# Fitting an antibody Fv to a core-binding domain protein

The target was a core-binding (CB) domain-containing protein from Hyphomicrobiales, possibly just one domain of it. The site was a mostly helical surface with a short adjoining loop.

Target sequence: MNQLATLSIYPAPVLVTAAGERAAYRFLEFFTAQIRNPNTRRAYAEAVGDFCSWMEARGLPSIAAVGSIHIAAYVEELGHTHSAPTVKQRLAAIRMMFN

Starting Fv: VH: QVQLQQSGADLVRPGASVKLSCTASGFTFIFLLIHWVKQRPEQGLEWIGRILIALNVAKYAPKFQDKATLTADTSSNTAYLQLSSLTSEDTAVYYCGRLPVSSSWGQGTTLTVSS VL: DIVMTQSQKLMSTSVGDRVSITCKASQIVDDPVAWYQQKPGQSPKPLIYLASNRDTGVPDRFTGSGSGTDFTLTINNVQSDDLADYFCLQSYQEPNTFGAGTKLELK

Nothing was measured in a lab: all structures and outcomes were computed. Numbering is sequential along each chain and follows no antibody scheme.

In the starting model, heavy-chain Phe31, Leu52 and Leu55 covered a hydrophobic patch around target Phe27, Val48 and Cys52. Nearby, heavy-chain Arg50 and Lys59 paired with target Asp50, and heavy-chain His35 hydrogen-bonded to target Glu56. Each mutant was built on the best design so far, the baseline, and compared with it.

## The hydrophobic patch and its surroundings

Heavy-chain L55F with light-chain D30N was expected to leave affinity about unchanged. In CDR-H2, the phenylalanine kept leucine's contacts with target Phe27, Phe31 and Ala45 while trading Val48 for Leu28, apparently an even exchange of nonpolar surface. The CDR-L1 swap removed only a glancing contact with target Arg58. Neither was kept.

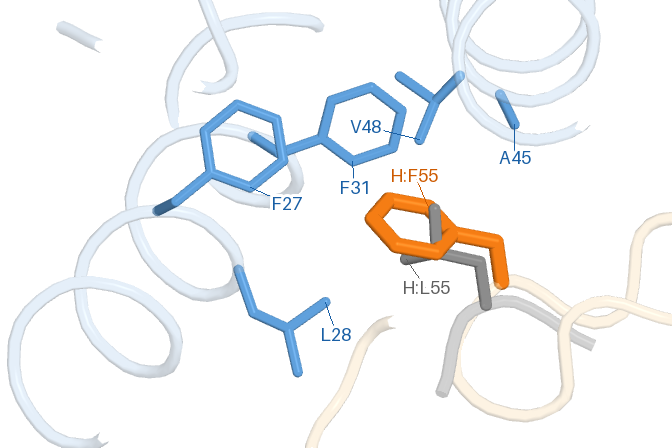
Heavy-chain L55F near target Phe27, Leu28, Phe31, Ala45 and Val48, with the old side chain gray, the new one orange and the target residues blue. The close-ups each come from a single predicted structure, whose polar contacts are dashed; the text follows the consensus of the predictions, so the two can differ.

Heavy-chain L33R, in CDR-H1, was computed to be highly unfavorable. Leucine had rested against target Cys52, Ser53 and Glu56, whereas the arginine mutant could not be placed reliably. Although Glu56 offered an opposite charge, the spot probably suited a compact nonpolar group better than a long, charged one. Leucine stayed.

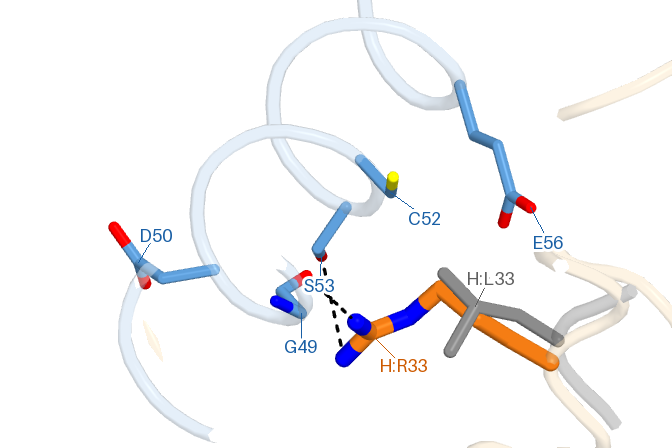
Heavy-chain L33R beside target Cys52, Ser53 and Glu56.

With light-chain S91F, predicted affinity stayed about level. The CDR-L3 serine had grazed target Ala57 and Arg58, and the ring settled against Ala57. As the pose shifted, heavy-chain Arg98 gained a hydrogen bond to the backbone of target Pro61, but heavy-chain Phe31 left target Ala24. Gains and losses may have cancelled, and the baseline stood.

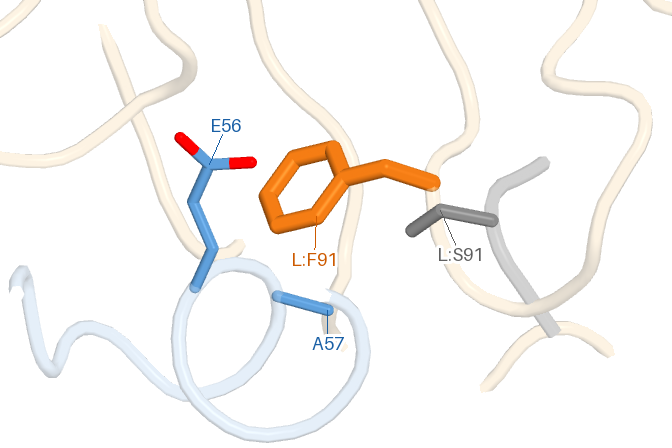
Light-chain S91F near target Glu56 and Ala57.

Heavy-chain S102F was expected to enhance affinity. This CDR-H3 serine had no consistent partner, while phenylalanine reached Pro61 in the target's loop. Aromatic rings stack well against proline, which plausibly explained the gain. Heavy-chain Phe31 also exchanged target Phe27 for Leu28. The mutant became the baseline.

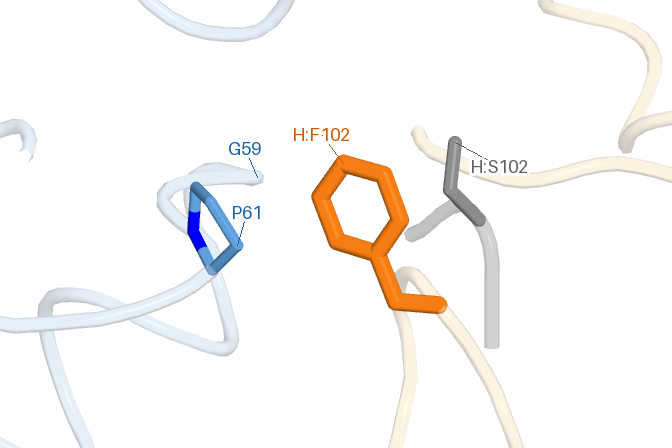
Heavy-chain S102F with target Gly59 and Pro61.

## CDR-H1 and CDR-H2 against the helices

Combining heavy-chain F31D and L99F gave what was expected to be a much weaker binder. Heavy-chain Phe31 had lain among target Ala24, Leu28, Cys52 and Met97, while Leu99 in CDR-H3 only brushed target Glu56. No dependable pose emerged, and both swaps were dropped. Burying a carboxylate in that greasy patch was the likelier problem, though neither swap was tested alone.

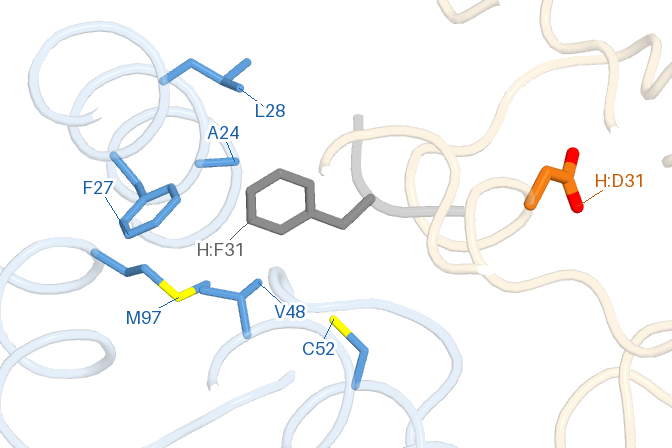
Heavy-chain F31D, overlaid on the earlier pose, among target Ala24, Leu28, Cys52 and Met97.

Heavy-chain F29L plus L52Y was expected to reduce affinity sharply. Heavy-chain Phe29 had made no lasting contact, but Leu52 had sat directly on target Val48 and Cys52. A bulky, hydroxyl-bearing ring may not have fitted there, although the mutant's placement was too uncertain to tell. The pair was discarded.

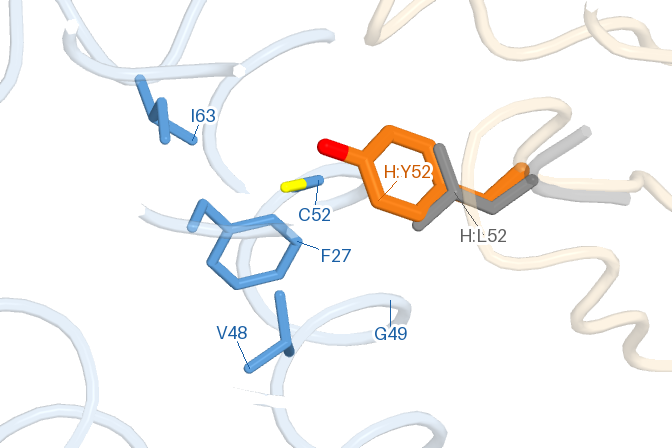
Heavy-chain L52Y near target Val48, Gly49 and Cys52.

Heavy-chain F29D, L52M and A54V, together with light-chain N96Y, were computed to be favorable. In a shifted pose, heavy-chain Asp29 lay against target Ser62 and Ile63, hydrogen-bonding to the serine and to the isoleucine's backbone. Heavy-chain Met52 preserved the packing on target Val48 and Cys52, and Val54 reached target Ala24 and Phe27, where alanine had made no stable contact. Light-chain Tyr96, longer than the asparagine it replaced, added a hydrogen bond to target Ser53. Heavy-chain Phe31 also moved from target Leu28 back to Phe27.

Giving idle positions suitable partners probably helped, but no single swap could take the credit. All four were carried forward.

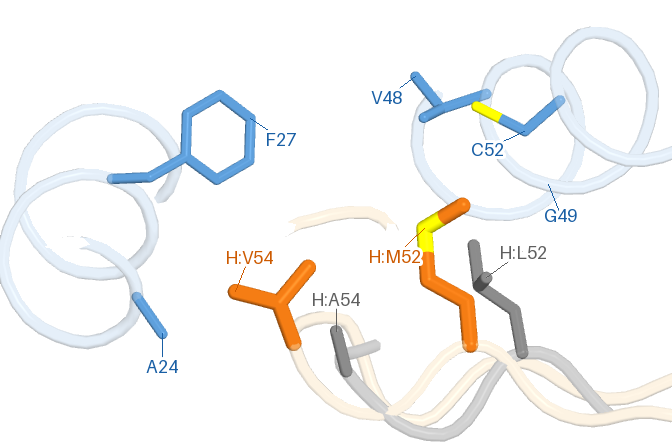
Heavy-chain L52M and A54V with target Ala24, Phe27, Val48 and Cys52.

## The polar contacts and their neighbors

The mutant carrying heavy-chain V101T and light-chain P32L was expected to be a stronger binder. Threonine, shaped much like valine but with a hydroxyl, kept the contact with target Gly59 and added a hydrogen bond to the backbone of target Glu56. In CDR-L1, proline had scarcely reached target Ala57, whereas leucine leaned on Arg58, a side chain with a nonpolar stem. Either swap could have contributed, and both entered the baseline.

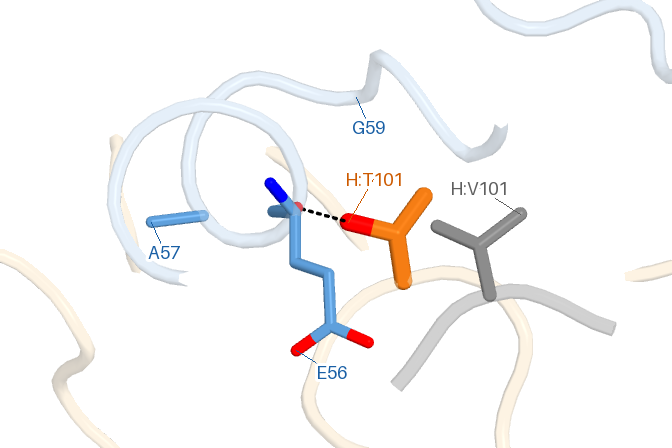
Heavy-chain V101T beside target Glu56, Ala57 and Gly59.

Heavy-chain D29G was computed to be unfavorable. Glycine gave up both the packing on target Ser62 and the hydrogen bond to the backbone of target Ile63. Nearby contacts rearranged too: heavy-chain Ile30 traded target Ala23 and Phe27 for Tyr25, and heavy-chain Leu33 lost target Glu56. This suggested that the aspartate helped hold CDR-H1 in position, and it was retained.

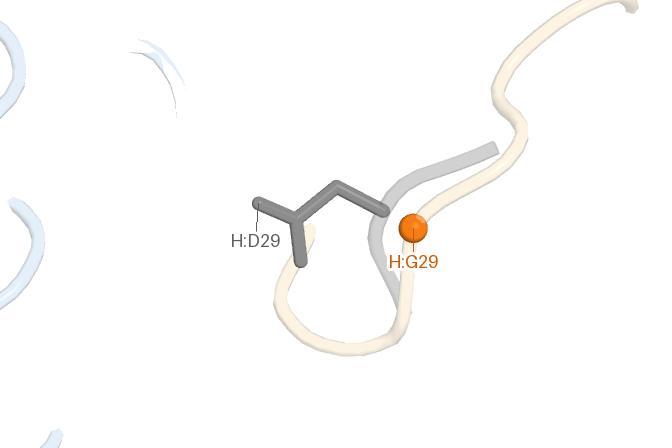
Heavy-chain D29G, with the old binder laid onto the new pose and no target residue close enough to draw.

For heavy-chain F31W, L33Y and L99D with light-chain S91Q, a large drop in affinity was expected. No trustworthy pose was found, leaving only the old contacts as clues. Heavy-chain Phe31 and Leu33 had both pressed on target Cys52, so enlarging them may have crowded it. Heavy-chain Asp99 might also have been repelled by target Glu56, while light-chain Ser91 had only skimmed target Ala57. None was adopted.

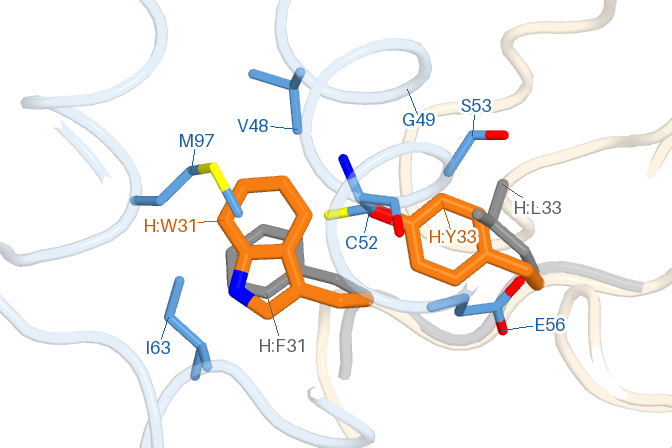
Heavy-chain F31W and L33Y, overlaid on the earlier pose, near target Val48, Cys52, Glu56 and Met97.

Heavy-chain R50P with light-chain Y96F was expected to reduce affinity greatly. Proline erased the CDR-H2 arginine's salt bridge to target Asp50, and phenylalanine, lacking a hydroxyl, lost the hydrogen bond to target Ser53. Heavy-chain His35 also let go of target Glu56, and light-chain Glu94 came near the like-charged target Asp50. A new salt bridge from heavy-chain Arg98 to target Glu56 apparently could not compensate. The baseline was kept.

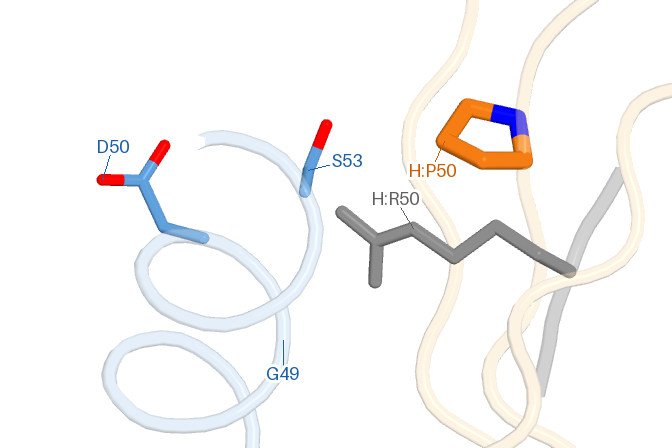
Heavy-chain R50P with target Gly49, Asp50 and Ser53.

## The heavy-chain loops across the helical face

Together, heavy-chain I30P and M52L were expected to enhance affinity. Proline held on to target Ala23 and Ala24 but not Phe27, and the restored leucine touched target Gly49 as well as Val48 and Cys52. Heavy-chain Phe27 and framework Asn77 both gained contact with target Glu21. Proline may have stiffened CDR-H1 in a useful shape, or leucine may have fitted more snugly than flexible methionine. The pair joined the baseline.

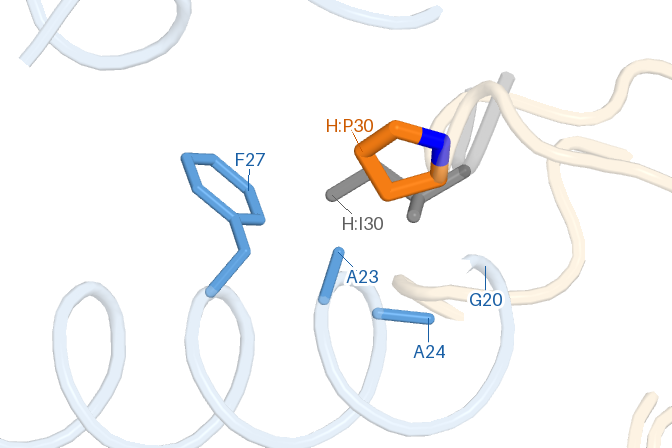
Heavy-chain I30P near target Gly20, Ala23, Ala24 and Phe27.

Heavy-chain L33Y and R50I were computed to be strongly unfavorable as a pair. The leucine had fitted against target Cys52, Ser53 and Glu56, and the arginine had paired with target Asp50. The mutant had no convincing bound arrangement, so extra bulk, lost charge or both could have been responsible. It was set aside.

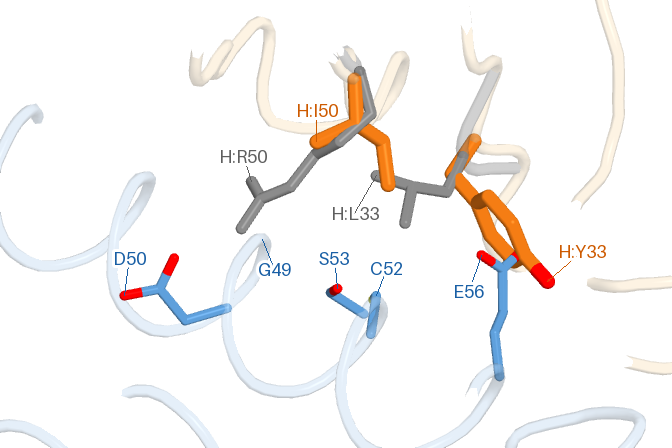
Heavy-chain L33Y and R50I, overlaid on the earlier pose, with target Asp50, Cys52, Ser53 and Glu56.

The heavy-chain T28H mutant was expected to be a far weaker binder. Threonine had made only faint contact with target Gly20, and histidine gained a backbone hydrogen bond with target Tyr25. However, heavy-chain Phe27 lost target Gly20 and Glu21, and heavy-chain Pro30 moved from target Ala23 to Tyr25. CDR-H1 may have been displaced, but it gained other contacts too, so the size of the drop was not well explained. Threonine remained.

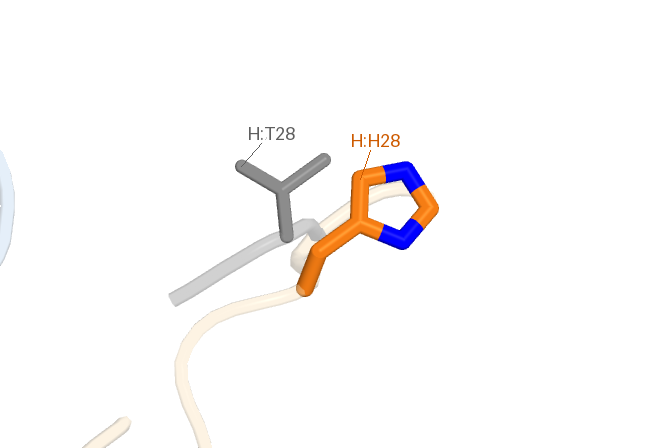
Heavy-chain T28H, with the old binder laid onto the new pose and no target residue within drawing distance.

Pairing heavy-chain L33P with L52I was expected to reduce affinity. Proline kept target Ser53 and Glu56 but lost Cys52, while isoleucine retained only target Gly49. The pose shifted and heavy-chain Phe27 left target Gly20 and Glu21, although new hydrogen bonds formed to target Ser53 and Ser62. Poorer coverage of target Val48 and Cys52 was a plausible cause, and both leucines stayed.

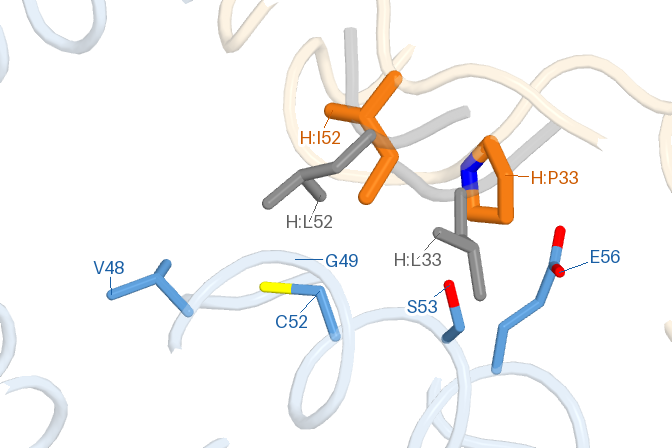
Heavy-chain L33P and L52I beside target Val48, Gly49, Cys52, Ser53 and Glu56.

Heavy-chain F31L, V54Y, R98L and T101Y were jointly computed to be very unfavorable. In an altered pose, heavy-chain Leu31 still met target Cys52 and Ile63 but no longer reached Phe27, Val48 or Met97. Heavy-chain Tyr54 touched target Leu28 instead of Ala24 and Phe27. Heavy-chain Tyr101 kept target Gly59 but lost the hydrogen bond to the Glu56 backbone, and heavy-chain position 98 remained marginal. Lost packing and hydrogen bonding may both have mattered, and none of the swaps was kept.

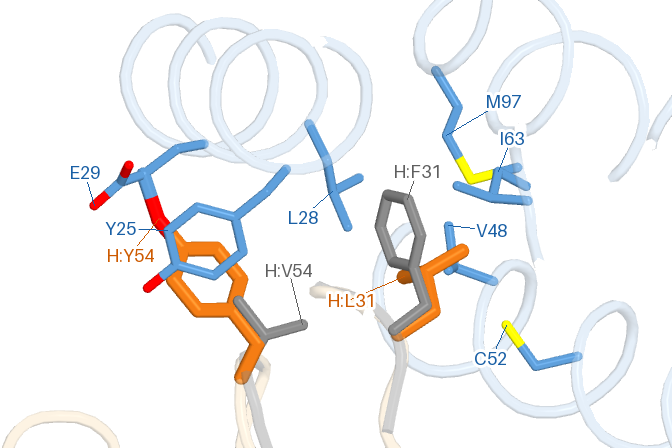
Heavy-chain F31L and V54Y, with the old binder laid onto the new pose, near target Leu28, Val48, Cys52, Ile63 and Met97.

## The whole interface

The best design carried heavy-chain F29D, I30P, A54V, V101T and S102F, plus light-chain P32L and N96Y. Its interface was confidently modelled, and it was expected to be a much stronger binder than the starting Fv.

Final Fv: VH: QVQLQQSGADLVRPGASVKLSCTASGFTDPFLLIHWVKQRPEQGLEWIGRILIVLNVAKYAPKFQDKATLTADTSSNTAYLQLSSLTSEDTAVYYCGRLPTFSSWGQGTTLTVSS VL: DIVMTQSQKLMSTSVGDRVSITCKASQIVDDLVAWYQQKPGQSPKPLIYLASNRDTGVPDRFTGSGSGTDFTLTINNVQSDDLADYFCLQSYQEPYTFGAGTKLELK

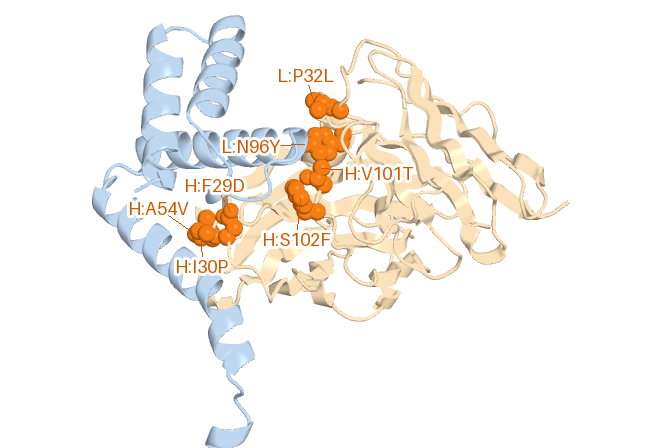
The final complex, with the target pale blue, the binder pale orange and side chains that differ from the start as orange spheres.

The predictions favored a closely fitted hydrophobic center over target Phe27, Val48, Cys52, Ile63 and Met97. On the heavy chain, that meant phenylalanine at 31, leucine at 33 and 52, and valine at 54. Methionine at 52 and phenylalanine at 55 appeared tolerable.

Around that center, they favored matched polar partners: heavy-chain Arg50 for target Asp50, heavy-chain Asp29 and Thr101 for the target backbone, and light-chain Tyr96 for target Ser53. At the rim, they favored an aromatic ring at heavy-chain 102 against target Pro61, along with heavy-chain Thr28 and Pro30 and light-chain Leu32. The evidence was cleanest for heavy-chain 28, 29, 33 and 102, each tested alone, while the other preferences were inferred from combinations.

The predictions argued against charge or extra bulk at heavy-chain 31 and 33, a smaller residue at 31, tyrosine at 52, histidine at 28, glycine at 29 and loss of the arginine at 50. New contacts tended to pay off when the existing core packing and polar pairings survived alongside them.